# Interface mutations in a minibinder against DsrE

The target was the bacterial sulfur reduction protein DsrE.

Target sequence: MEDEKILIVQLSDPENEPEKCIASLILARTLAIMENDIRIFSMAKSPLLYTKNISENSLIDKRFKDLIAENVIDLLKNSPSVYICSKSKELLGLDESMFIRPFQIAGMSTLHSLKQTADQTYFF

Starting binder sequence: SNPERARRRASVRRKRSDLRGVAKDDRRLLDLIRDDAEGGDKSAQRLYAGWSGFLAEHEGFIAAFEAELAQ

All structures and binding changes described here were predicted by a computational model, and none was measured.

## 1. D25I

D25I, in binder helix 1, was predicted to weaken binding greatly. The aspartate had formed a salt bridge with target R29, hydrogen-bonded to N71 and touched L67, although it lay near the acidic E70 and D74. Isoleucine exchanged these for contact with target I26, while binder F61 reached target M34. The lost polar contacts need not have been the cause, since a β-branched side chain may simply fit this helical site poorly. The starting sequence remained the working design.

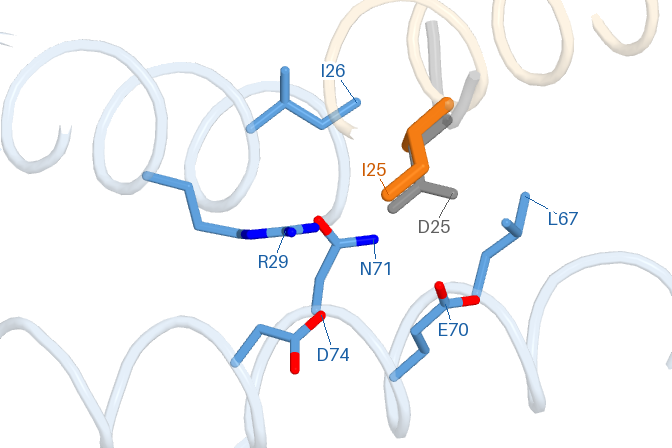
D25I is shown with the old side chain in gray, the new one in orange, and target I26, R29, L67, E70, N71 and D74 in blue. These views use one predicted model apiece and draw its polar contacts as dashes; only those that persist from model to model count as bonds in the text.

## 2. L19Y

By the model, L19Y made the design less likely to bind, and it was not kept. Tyrosine preserved this helix 1 position's contact with target I33, but binder K15 lost its packing against target I33 and E35, and binder V22 left target R29. New contacts at binder D25 and L29 did not compensate. The larger ring may have displaced this end of the helix.

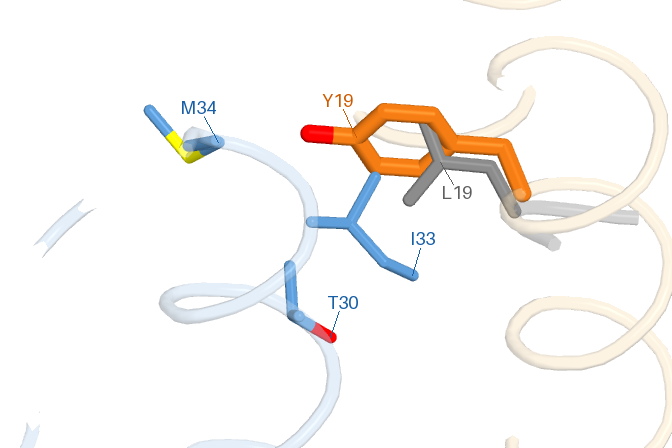
L19Y is shown beside target T30, I33 and M34.

## 3. L19Q

L19Q was predicted to weaken binding sharply and was discarded. Leucine had rested against target I33, whereas the glutamine variant could not be placed reliably on the target, leaving its contacts unknown. Together with L19Y, this suggested that the site prefers a nonpolar side chain of moderate size.

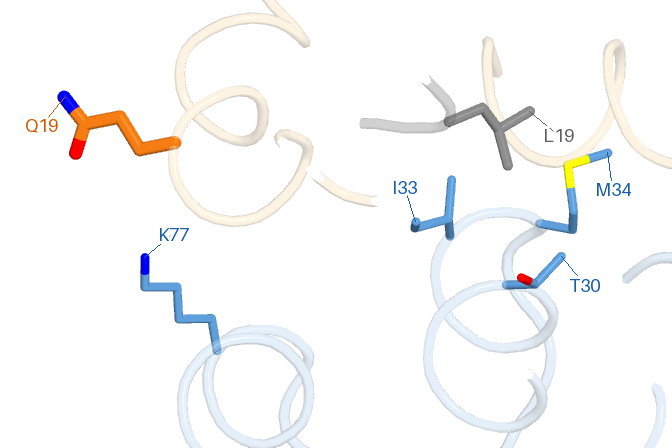
L19Q is overlaid on the working design's pose, near target T30, I33, M34 and K77.

## 4. R28M

Predicted binding was essentially unchanged by R28M in helix 1, so arginine stayed. Methionine gave up the salt bridge to target E70 but still lay against target L67. Binder L29 also gained target A23, and binder I33 gained target E19. The charge appeared dispensable when a long, flexible chain remained.

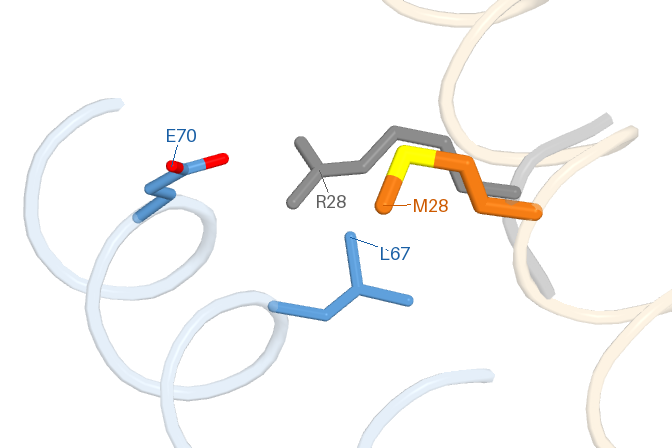
R28M is shown with target L67 and E70.

## 5. D18F

With D18F in helix 1, the design was much less likely to bind, by the model, and was set aside. Phenylalanine retained the aspartate's contact with target I33 and added target R29, while binder L29 and I33 also gained contacts. These additions did not explain the result, although a bulky ring may be hard to accommodate here.

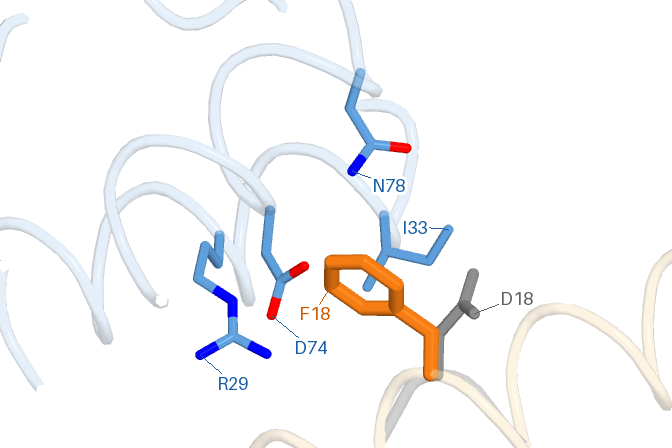
D18F is shown among target R29, I33, D74 and N78.

## 6. D26L

D26L left predicted binding about the same and was not adopted. This helix 1 aspartate had only grazed target I26, and leucine made fuller contact. Meanwhile, binder W51 shifted from target I26 to F124, and binder F54 met target I26 and L27. The packing may have been redistributed with little net benefit.

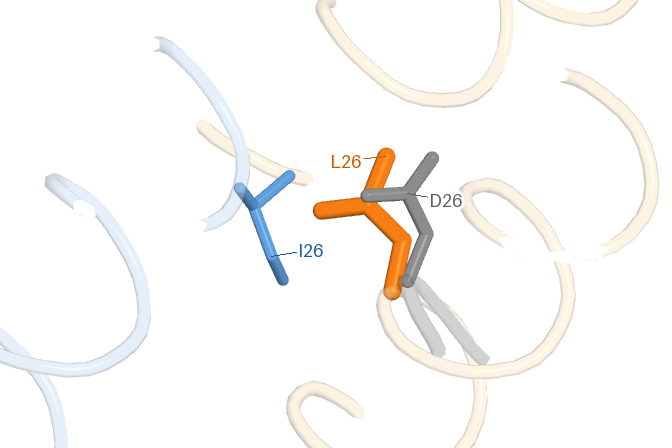
D26L is shown next to target I26.

## 7. G50Q

G50Q, in binder helix 2, was predicted to strengthen binding and entered the working design. Neither glycine nor glutamine touched the target consistently. The gains appeared on helix 1, where binder L29 reached target A23 and I26, and binder I33 reached target E19. Because glutamine favors helices more than glycine does, a steadier helix 2 may have helped position the binding face.

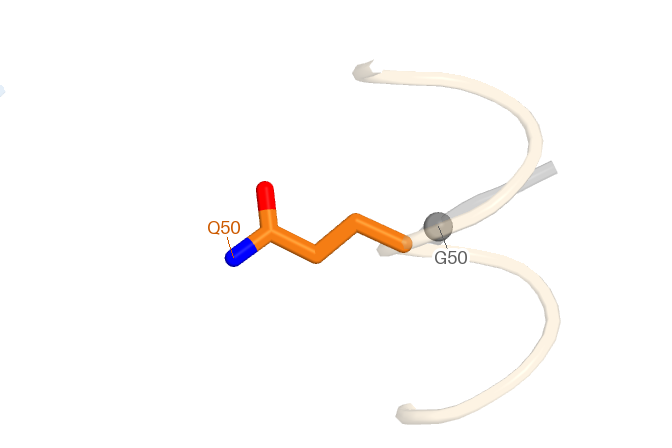
G50Q is shown with no target residue close enough to be drawn.

## 8. L32W

The model predicted weaker binding for L32W in helix 1, and leucine was retained. It had lain against target R63 and F64. Tryptophan contacted target R63 and L67 and made a backbone hydrogen bond with R63, but left F64. Among other shifts, binder R28 lost target L67, and binder L29 traded target E19 and A23 for F64. The large indole probably disturbed its neighbors' packing.

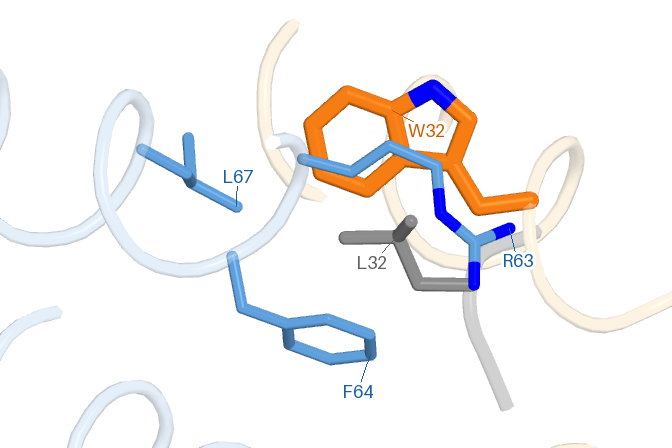
L32W is shown with target R63, F64 and L67.

## 9. H58A

H58A in helix 2 had no appreciable effect on predicted binding and was not carried forward. Alanine lost the histidine's contact with target T30, while binder F54 gained target L27. Either the histidine contributed little or the new contact offset its removal.

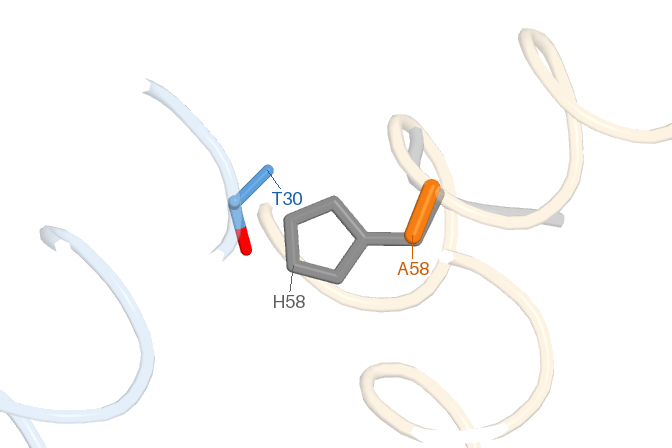
H58A is shown near target T30.

## 10. R28Y

R28Y was predicted to weaken binding substantially, so the working design stood. Tyrosine still met target L67 but lacked the salt bridge to E70, and binder L29 lost target A23 and I26. Methionine had shed the same salt bridge without penalty, which pointed to the rigid ring and its effect on nearby packing as the likelier cause.

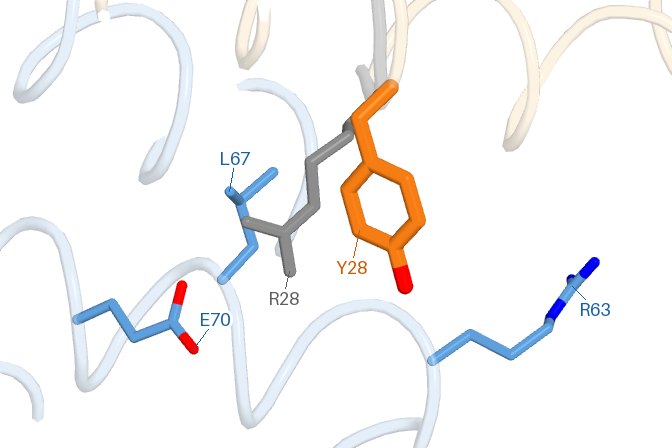
R28Y is shown beside target R63, L67 and E70.

## 11. W51V

W51V made the design more likely to bind, by the model, and joined G50Q in the working design. The helix 2 tryptophan had covered target A23, I26 and L27, whereas valine scarcely reached A23. Binder F54 now met target A23, binder L47 met target K20, and binder I33 met target F64, although binder L29 lost target I26. Removing bulk may have let the surrounding residues settle against the target.

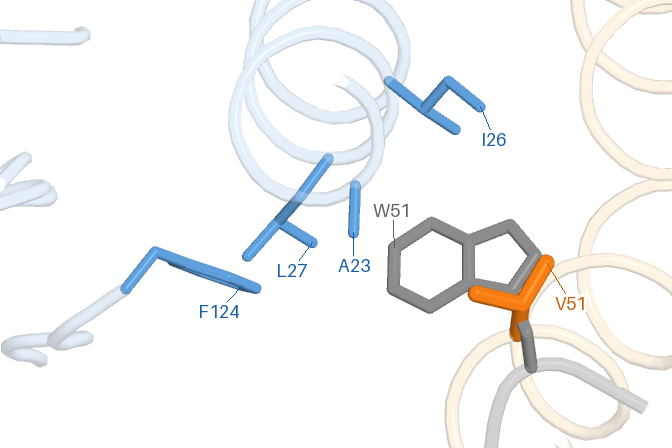
W51V is shown with target A23, I26, L27 and F124.

## 12. I33Y

Much weaker binding was predicted for I33Y in binder helix 1, and it was rejected. Like isoleucine, tyrosine contacted target E19 and F64, and it added a hydrogen bond to E19. However, binder L47 lost target K20, and binder L29 exchanged target A23 for F64. The ring may have been too large for the site, at a cost the hydrogen bond could not repay.

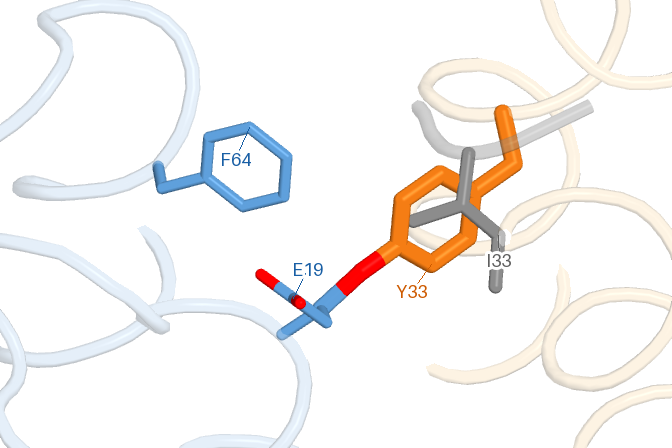
Binder mutation I33Y is shown with target E19 and F64.

## 13. D26Y

D26Y was predicted to strengthen binding and was carried forward with G50Q and W51V. Where aspartate had hardly reached target I26, tyrosine lay against it and hydrogen-bonded to target T30. Binder D25 and L29 also gained target I26, and binder L19 gained target T30, while binder F54 lost target A23. The ring's reach may have seated helix 1 better than leucine had, although D26L was tested on an earlier working design.

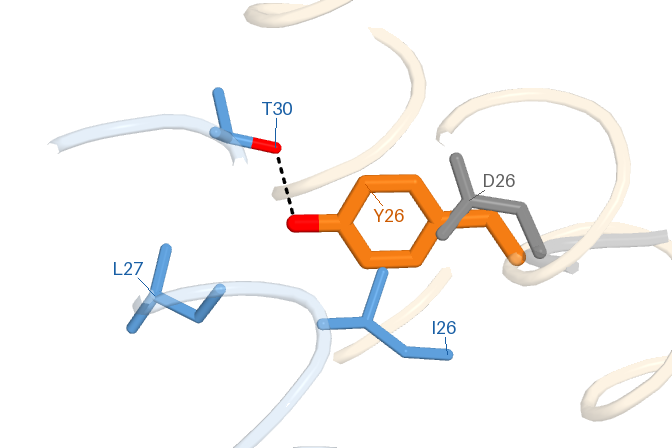
D26Y is shown among target I26, L27 and T30.

## 14. F61I

The F61I design was about as likely to bind as the working design, by the model, and was not kept. In helix 2, phenylalanine had touched target T30 and M34, while isoleucine reached only M34. Binder Y26 also lost its hydrogen bond to target T30, suggesting that the benefit of Y26 owed more to packing than to that bond.

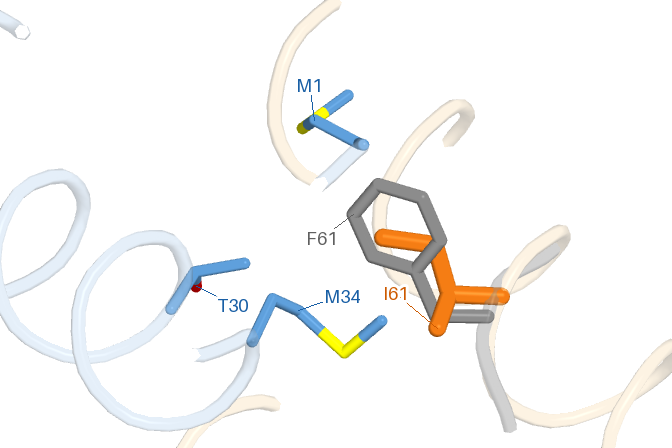
F61I is shown near target M1, T30 and M34.

## 15. F54Y

F54Y in helix 2 made little difference to predicted binding, and phenylalanine stayed. Both rings rested against target L27, Y122 and F124, and no contacts changed elsewhere. The added hydroxyl was apparently accommodated without finding a useful partner.

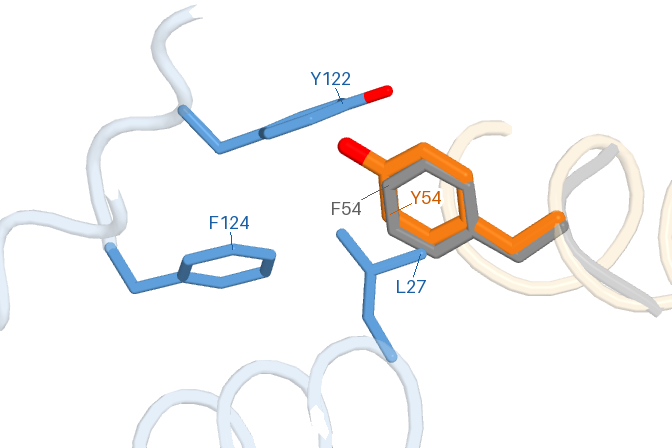
F54Y is shown with target L27, Y122 and F124.

## 16. D25L

Predicted binding held roughly level with D25L, which was not adopted. Leucine kept contact with target I26 but gave up target R29, L67 and N71. Binder L19 lost target T30, and binder R28 lost target L67. Relief of repulsion from target E70 and D74 may have balanced these losses. The contrast with D25I could reflect leucine's better fit in a helix or the mutations acquired in between.

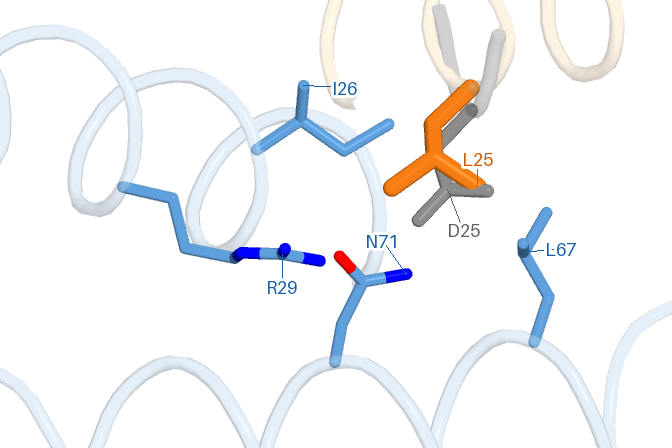
D25L is shown among target I26, R29, L67 and N71.

## 17. D18I

D18I was predicted neither to strengthen nor to weaken binding appreciably, so aspartate remained. Isoleucine maintained the contact with target I33, although binder L19 lost target T30 and binder V22 lost target R29. Read alongside D18F, this suggested that the position could do without its charge but was sensitive to aromatic bulk.

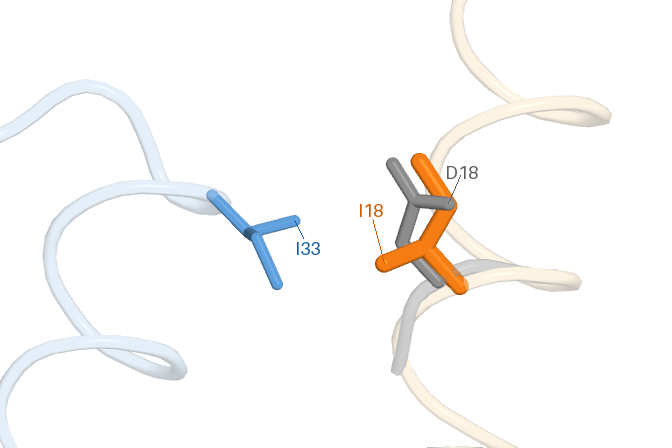
D18I is shown next to target I33.

## 18. I33V

The binder mutation I33V left the design about equally likely to bind, by the model, and was not retained. The shorter valine still touched target E19 but no longer reached F64. That contact seemed to matter little at this position.

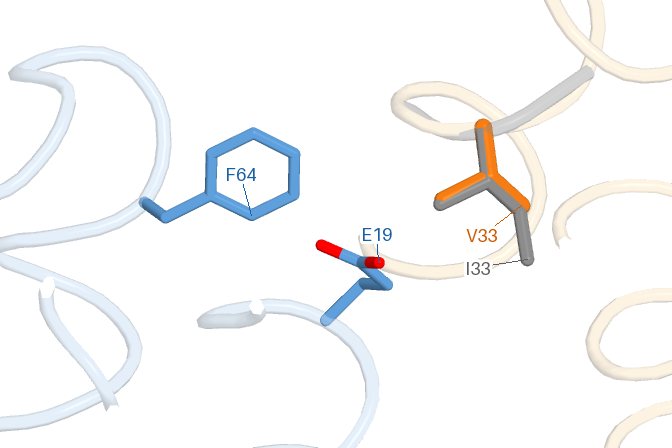
Binder mutation I33V is shown near target E19 and F64.

## 19. I33K

For I33K in the binder, predicted binding was largely unaltered, and the working design stood. Lysine contacted target E19 and F64 as isoleucine had, with no salt bridge to E19 evident. Its flexible hydrocarbon stem probably stood in for isoleucine, in keeping with a site that accepted valine but not tyrosine.

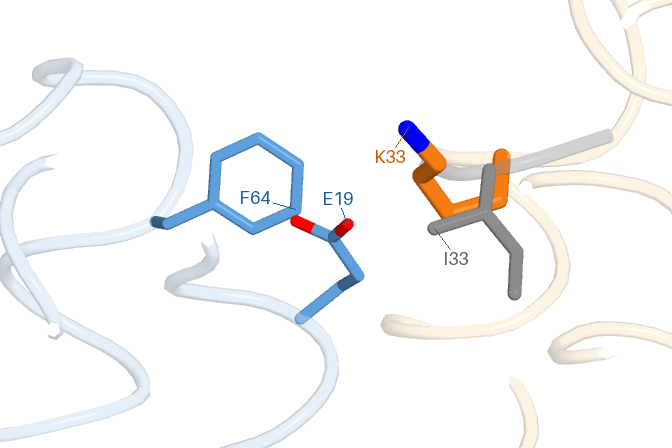
Binder mutation I33K is shown beside target E19 and F64.

## Final design

The best design combined G50Q, W51V and D26Y. By the model, it was far more likely to bind than the starting design, and its interface was predicted with confidence.

Final binder sequence: SNPERARRRASVRRKRSDLRGVAKDYRRLLDLIRDDAEGGDKSAQRLYAQVSGFLAEHEGFIAAFEAELAQ

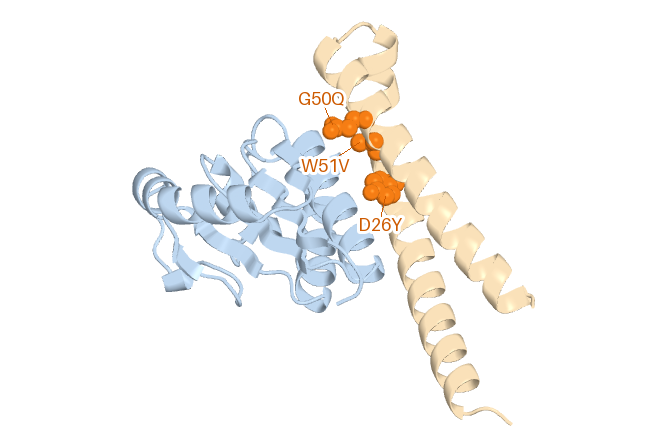
The whole final complex is shown with the target in pale blue, the binder in pale orange, and the side chains that differ from the start as orange spheres.

## What the predictions favored against DsrE

The predictions favored a largely nonpolar binder face laid along the target's helices. On binder helix 1, position 19 did best with leucine, against target T30, I33 and M34, and position 26 with tyrosine, against target I26 and T30. Position 32 preferred leucine to tryptophan beside target R63 and F64. Binder L29 covered target E19, I22, A23 and I26, and binder K15 paired with target E35, though neither was varied.

On binder helix 2, either phenylalanine or tyrosine suited position 54, against target L27, Y122 and F124, while hydrophobic residues at 61 and 65 covered target M34. Small valine was favored over tryptophan at 51, and helix-forming glutamine over glycine at 50, despite its lack of steady target contact.

Individual polar contacts appeared less important, since the binder tolerated leucine at 25, methionine at 28 and alanine at 58. The predictions argued against aromatic bulk at binder positions 18, 19, 28, 32 and 33, against glutamine at 19 and, at least in the starting design, against isoleucine at 25. Overall, they favored side chains sized to leave their neighbors well seated on the target.